The target was the regulatory protein RecX from candidate phyla bacteria.

Target sequence: MDKSYEKALKYCLNLLSKQDYPELEIRKKLEKKGNDNDTIEKIINYLKGKNYLNDRAFMARLVEKYTKIEPAGKLFIAAKLEGRGFTEKDYSEILSGLDETKLAKAAMAYRKKSKPKDKDKFNNAQYWGKYLVLRGFEYDIIEKITDGMKEEF

Starting minibinder sequence: MSLEEKLKQAKNFKEKMEILAQYGIGTKLVSLMEDNEEIADGDYSEEDFRRIARLALEQLNAQ

Folding the sequences together gives this model.
Amino acid sequence: MDKSYEKALKYCLNLLSKQDYPELEIRKKLEKKGNDNDTIEKIINYLKGKNYLNDRAFMARLVEKYTKIEPAGKLFIAAKLEGRGFTEKDYSEILSGLDETKLAKAAMAYRKKSKPKDKDKFNNAQYWGKYLVLRGFEYDIIEKITDGMKEEF
Amino acid sequence: MSLEEKLKQAKNFKEKMEILAQYGIGTKLVSLMEDNEEIADGDYSEEDFRRIARLALEQLNAQ
Repeated sequence: MDKSYEKALKYCLNLLSKQDYPELEIRKKLEKKGNDNDTIEKIINYLKGKNYLNDRAFMARLVEKYTKIEPAGKLFIAAKLEGRGFTEKDYSEILSGLDETKLAKAAMAYRKKSKPKDKDKFNNAQYWGKYLVLRGFEYDIIEKITDGMKEEF
Repeated sequence: MSLEEKLKQAKNFKEKMEILAQYGIGTKLVSLMEDNEEIADGDYSEEDFRRIARLALEQLNAQ
């Protein structure tokens, strides 16, 4: 049995026992440990076969967090995915199915619940525009949502 | 005219959003805003917003 393979596999299993990782991050960690390409590919294929690595599931869990728990827009979710090494090619289909108008309304509801002392500002277009920009909603959605509110210069 | 100057001259929030859409800086702007604690709570000034929008454009163009 290959001792180098077993050592590298044990390393990966320890990492994955503590949190989920994208495949690319596991590859980079194995490269930093000095593993050759053949060993890395064998480990990645084993982990994928056991469903310990699943990039589609990783992205789906991140999208669920920022749509169901802490609502955010496509730009915010894309920025989070890019921070984990995913590219637009990786995530564009998943994000294309999101109803950003519905998400923006959910984000506003979440903000009202989390910042009740801001109640005096909840009818102000600038307040919501600033918040929705921060939450990464696309600009045409923010424009649509705020168009009927009180405007300030 | 610069991005900052266009944003400063915008008459309302709608015009600001139209300007930002033209520059395509969305994910970079959000990333920079999230990394800045003074801005991340949503209590940021117009001057800070314009400065961060300029930084986002500069970083995008430097790639």

All structures and binding outcomes below were predicted by computer, not measured.

## Variant 1

With the binder loop mutations A40Y and Y44W, the design ranked lower than the starting sequence, the first incumbent. A40 had grazed the target's L134, whereas tyrosine found no stable partner. W44 still lay against the target's K130 and kept its backbone hydrogen bond, but lost the bond Y44 had made to that residue's backbone, possibly for want of a hydroxyl.

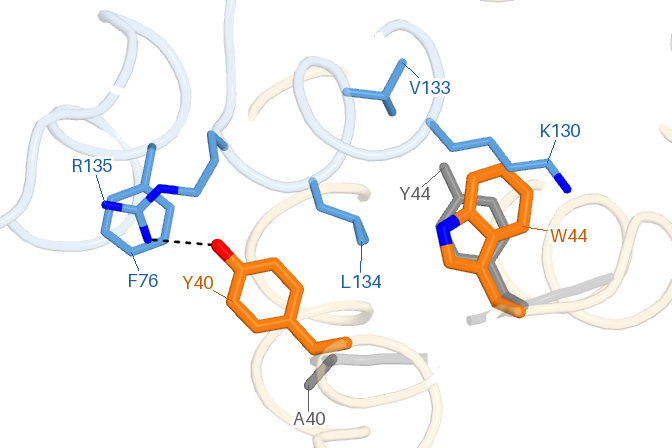
Y44W and A40Y near the target's K130 and L134, with old side chains gray, new ones orange and target residues blue. The close-ups each come from a single predicted structure, whose polar contacts are dashed; only those that persist from model to model count as bonds in the text.

## Variant 2

G26L and V30N, both in helix 3, made the modelled interface deteriorate sharply, leaving no reliable pose. V30 had rested against the target's F76 and G136, a nonpolar setting that may not suit asparagine. Leucine may also have crowded the target's L75 and Y139, which G26 had just reached.

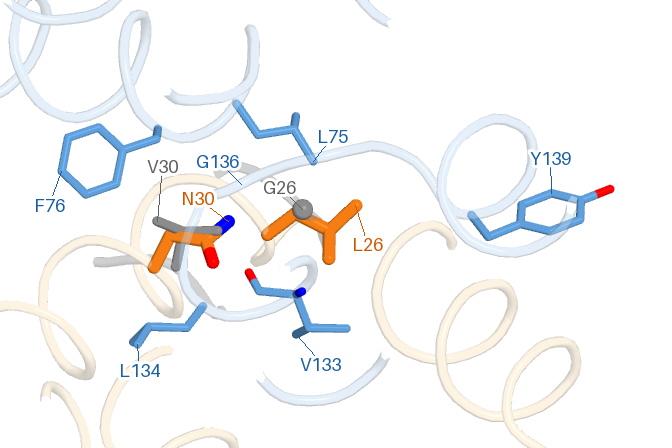
V30N and G26L near the target's L75, F76, G136 and Y139.

## Variant 3

T27P and V30A in helix 3, with Y44S in a loop, ranked far lower, and the binder could not be placed confidently. The original residues had contacted the target's L75, F76, G136 and K130. Proline, lacking a backbone amide hydrogen, may have distorted the helix, though it was not tested alone.

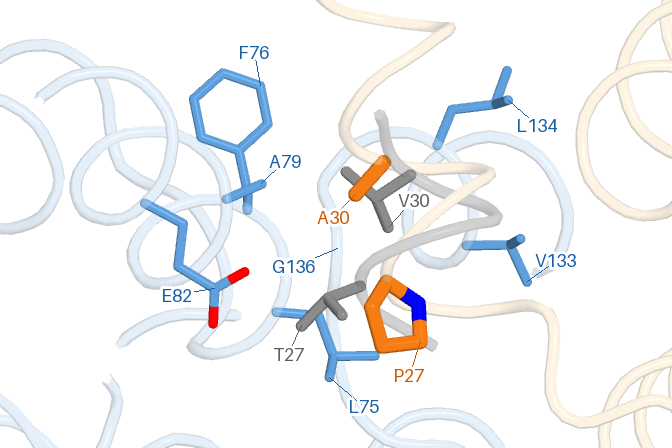
V30A and T27P near the target's L75, F76 and G136.

## Variant 4

The combination of K11R (loop), E18Q (helix 2) and E46Y (helix 4) was expected to be a much weaker binder and had no dependable pose. K11 had lacked a steady partner, and E18Q should have eased repulsion from the target's E143. Replacing E46, which had hydrogen-bonded to the target's Q126, was therefore a plausible cause.

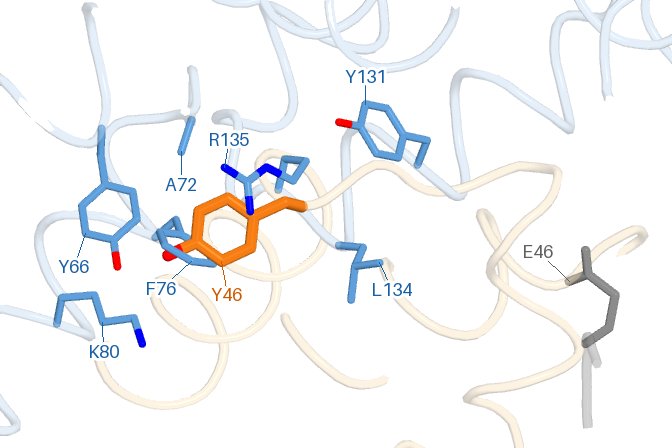
E46Y overlaid on the incumbent's pose, with the target's F76, Y131 and L134.

## Variant 5

M33D in helix 3 and I39D in a loop ranked far below the incumbent, with no credible docking. M33 had lain against the target's V133 and L134, and I39 had brushed L134. Burying carboxylates on this hydrophobic patch would probably be costly.

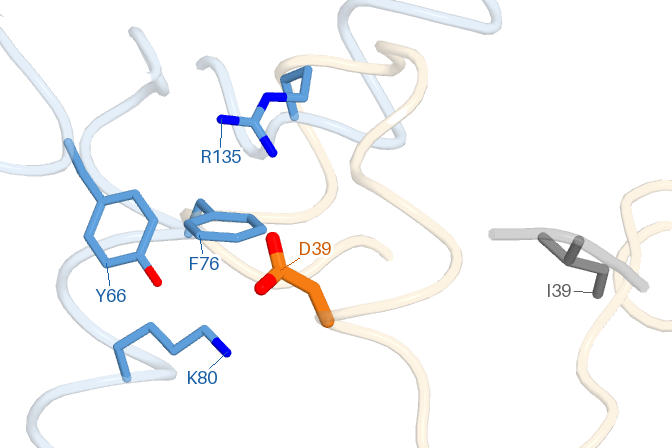
I39D overlaid on the incumbent's pose, with the target's F76, K80 and R135.

## Variant 6

M17L and A21K in helix 2 greatly improved the modelled interface, and both were carried forward. M17 had contacted the target's V133 and Y139; leucine kept Y139 and exchanged V133 for I142 and E143, perhaps fitting that helix better. K21, like alanine, only skimmed the target's Y139, but brought positive charge near its D140. Binder F13 also traded the target's I142 for K130.

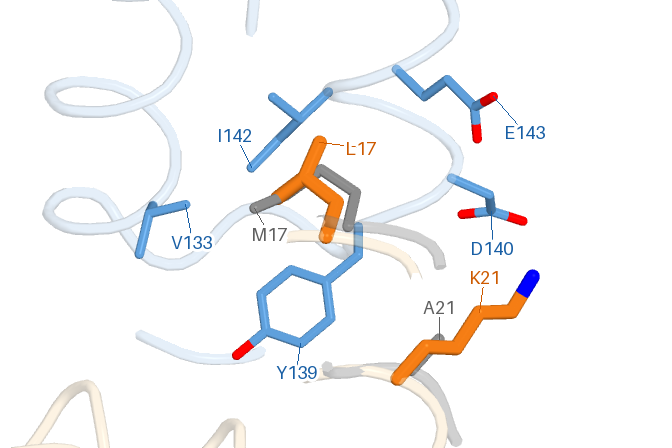
M17L and A21K near the target's V133, Y139, D140, I142 and E143.

## Variant 7

K14E in helix 2, with G42D and D43E in a loop, ranked much lower and yielded no trustworthy pose. K14 had formed a salt bridge with the target's E143, so the charge reversal probably introduced repulsion. Both loop residues had lightly touched the target's K130, and losing glycine may have strained the backbone.

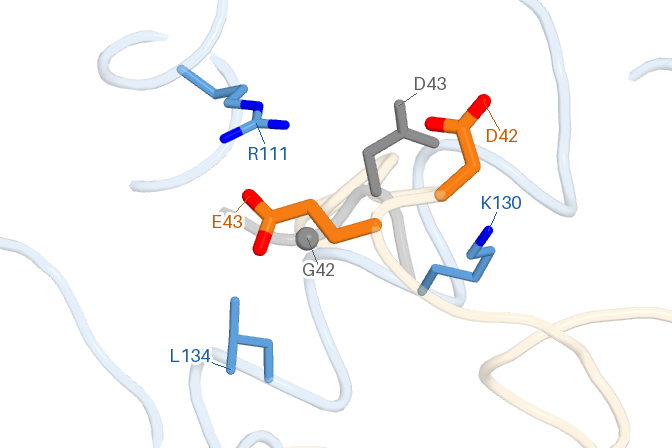
D43E and G42D overlaid on the incumbent's pose, with the target's R111, K130 and L134.

## Variant 8

V30A and E34A in helix 3 gave a design expected to be a much stronger binder, which became the incumbent. Position 30 shifted from the target's F76 and G136 to L75. A34 gave up the salt bridge to the target's K80 but nestled against F76, A79 and K80, with a backbone hydrogen bond to K80. Smaller side chains may have let the helix settle closer. Elsewhere, binder F13 gained the target's A125 and Q126, and N12 gained E151, while T27 and M33 lost contacts.

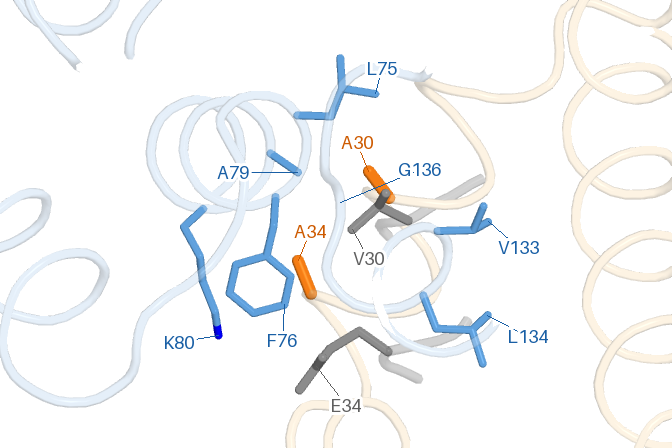
V30A and E34A near the target's L75, F76, A79 and K80.

## Variant 9

The modelled interface deteriorated severely with N12H (loop) and F49I (helix 4), and the pose became uncertain. N12 had touched the target's E151, while F49 had spanned its K130, V133 and L134. Isoleucine may have been too small to replace that ring.

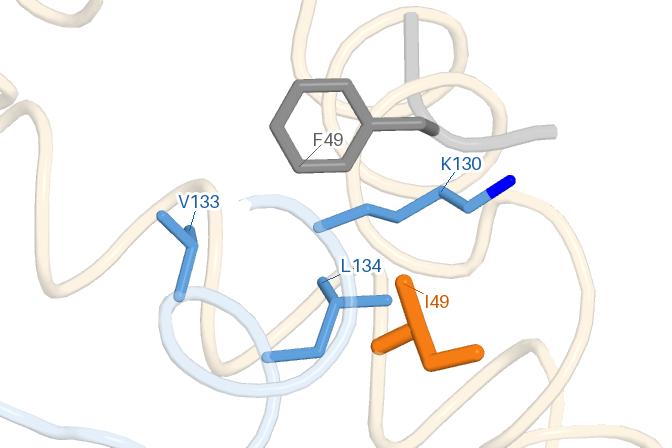
F49I overlaid on the incumbent's pose, with the target's K130, V133 and L134.

## Variant 10

The loop mutations N12D, E37F and A40G ranked far lower, without a convincing pose. E37F removed the carboxylate that had hydrogen-bonded to the target's Y66 and formed a salt bridge with its K80. N12D put negative charge beside the target's E151, and A40G may have loosened the loop near its F76 and R135.

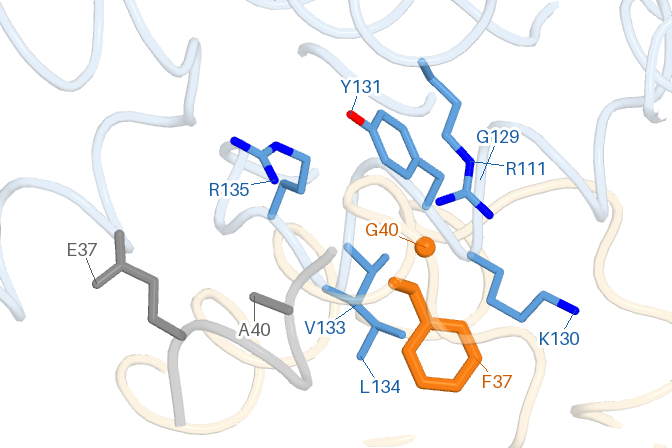
E37F and A40G overlaid on the incumbent's pose, with the target's R111, L134 and R135.

## Variant 11

L20F, L29F and E46K, in helices 2, 3 and 4 respectively, were expected to give a far weaker binder, and no pose was secure. Both leucines had been near the target's V133 and Y139, where rings may not fit. E46K replaced a salt-bridge partner of the target's K130 with a like charge.

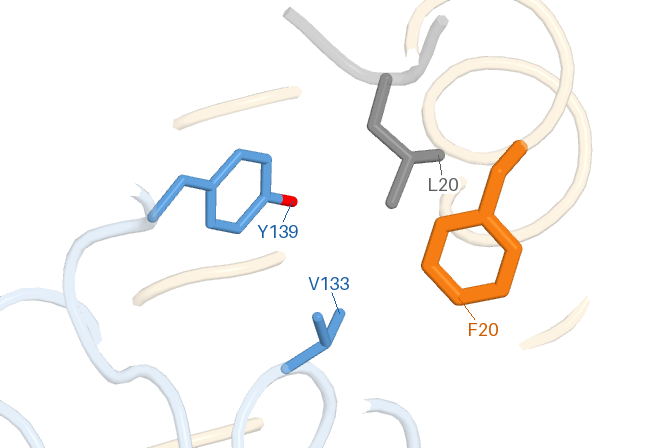
L20F overlaid on the incumbent's pose, with the target's V133 and Y139.

## Variant 12

M33A (helix 3), Y44S (loop) and R50Y (helix 4) left the ranking essentially unchanged and were not kept. Positions 33 and 44 both lost the target's L134, but A33 retained F76 and S44 retained the backbone hydrogen bond to K130. Binder I39 picked up L134, perhaps compensating. Neither residue at position 50 engaged the target steadily.

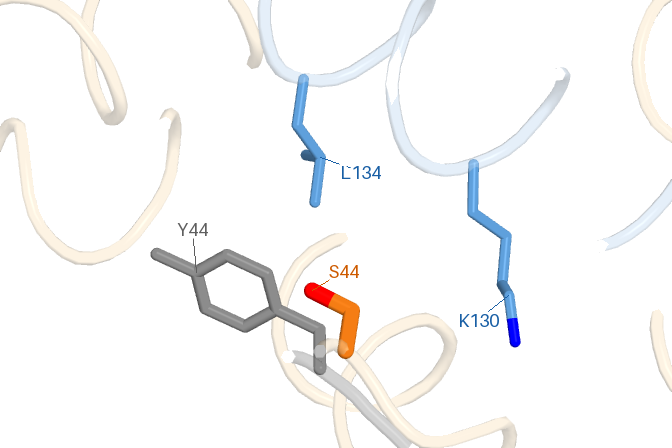
Y44S near the target's K130 and L134.

## Variant 13

F13W and L17V in helix 2 caused a large deterioration of the modelled interface. W13 preserved phenylalanine's contacts, including the target's G129 and V133, but the shorter V17 no longer reached I142. Binder K14 and L20 also lost packing, suggesting that the helix sat less snugly.

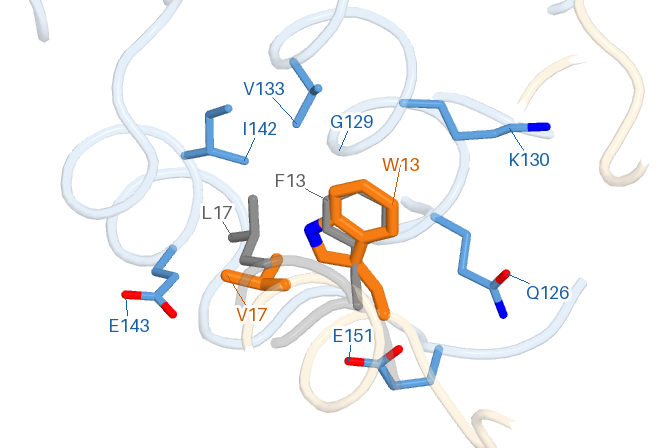
F13W and L17V near the target's G129, V133, I142 and E143.

## Variant 14

G26A in helix 3, with N12S and A40V in loops, ranked higher, and all three were carried forward. A26 packed against the target's Y139, which glycine had only grazed; alanine also generally stabilizes helices. S12 kept the contact with the target's E151, and V40 remained marginal, near R135. G26A was a plausible but unisolated contributor.

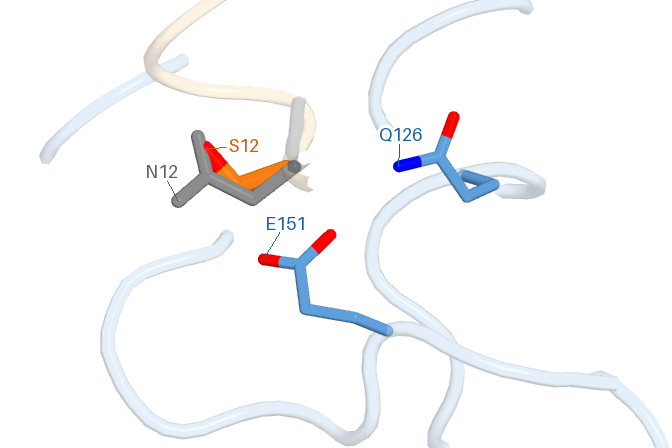
N12S near the target's Q126 and E151.

## Variant 15

F13Y and L17H in helix 2, with A34R in helix 3, ranked far lower and lacked a reliable pose. The first two added polar groups where nonpolar side chains had both met the target's I142. Arginine put bulk and like charge where A34 had fitted against the target's K80. Any of these could have been responsible.

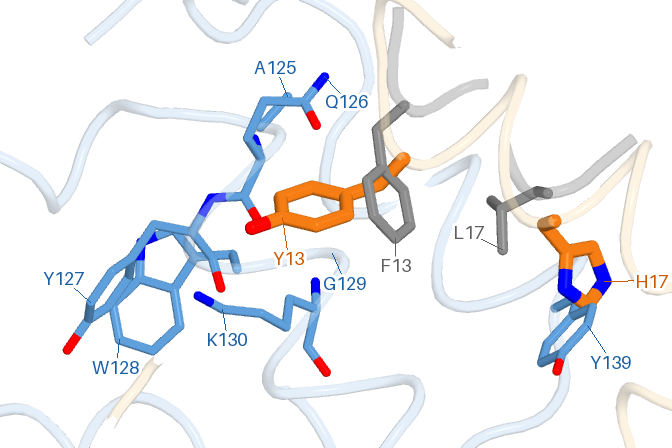
F13Y and L17H overlaid on the incumbent's pose, with the target's Q126, G129, K130 and Y139.

## Variant 16

With L20W (helix 2) and F49L (helix 4), the design was expected to be a much weaker binder and could not be docked with confidence. Tryptophan may have been too large for L20's place against the target's Y139. As in variant 9, position 49 lost the ring that had covered the target's K130, V133 and L134.

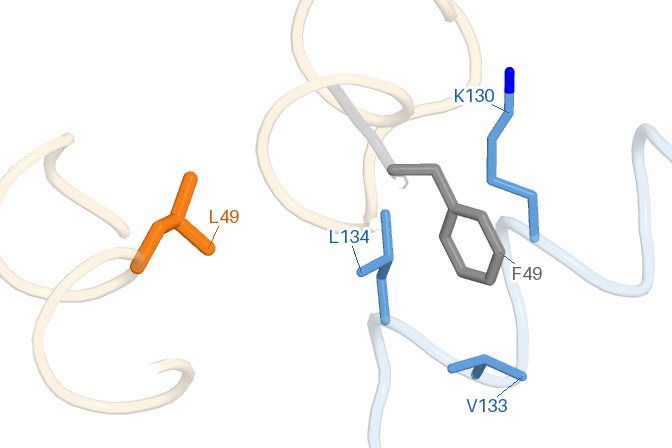
F49L overlaid on the incumbent's pose, with the target's K130, V133 and L134.

## Variant 17

S12L (loop), L17I (helix 2) and M33Q (helix 3) ranked lower. All three positions kept their partners, and Q33 added the target's F76, so their contacts did not explain the decline. New contacts appeared elsewhere, but binder K14 lost its salt bridge to the target's E143 and L29 lost V133, which may have mattered more.

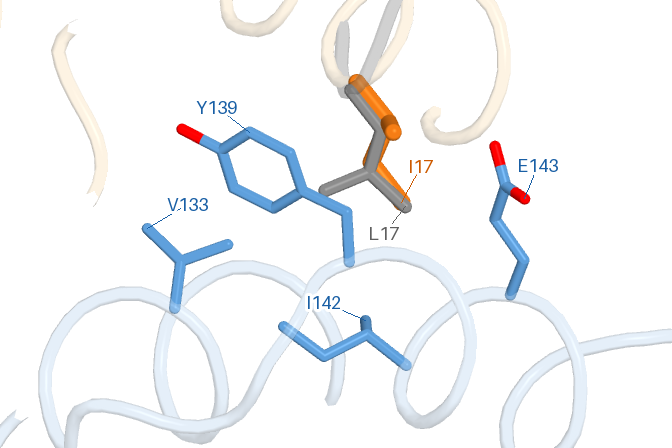
L17I near the target's V133, Y139, I142 and E143.

## The best design and what the predictions favored

Variant 14 was the best overall, carrying N12S, M17L, A21K, G26A, V30A, E34A and A40V. It ranked far above the starting design and had a confident modelled interface.

Final sequence: MSLEEKLKQAKSFKEKLEILKQYGIATKLASLMADNEEIVDGDYSEEDFRRIARLALEQLNAQ

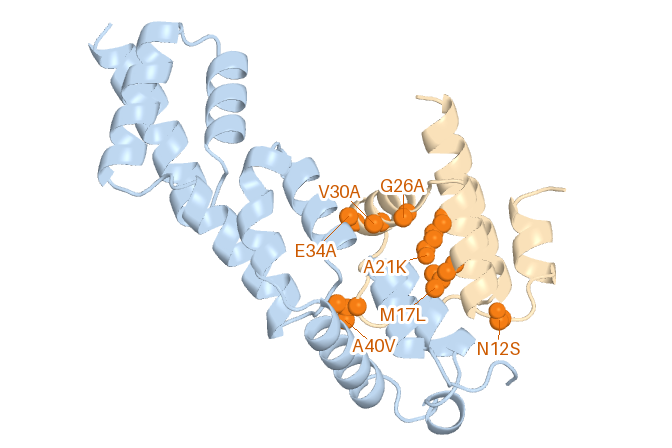
The final complex, with the target pale blue, the binder pale orange and side chains changed from the start as orange spheres.

Because mutations were always combined, individual preferences remained inferences. The predictions favored a hydrophobic center: binder F13 and F49 over the target's K130 and V133, and leucines at 17 and 20 against its Y139, with L17 reaching I142. Small alanines at binder positions 26, 30 and 34 suited the target's Y139, L75 and F76–K80 surface, respectively.

Complementary charges bordered this center, with binder K14 and K21 pairing with the target's E143, D43 with R111 and K115, and E46 with K130. The predictions disfavored variants that reversed the charge at binder position 14 or 46, put carboxylates at 33 and 39, introduced proline into helix 3, enlarged L20, or replaced F13 or F49.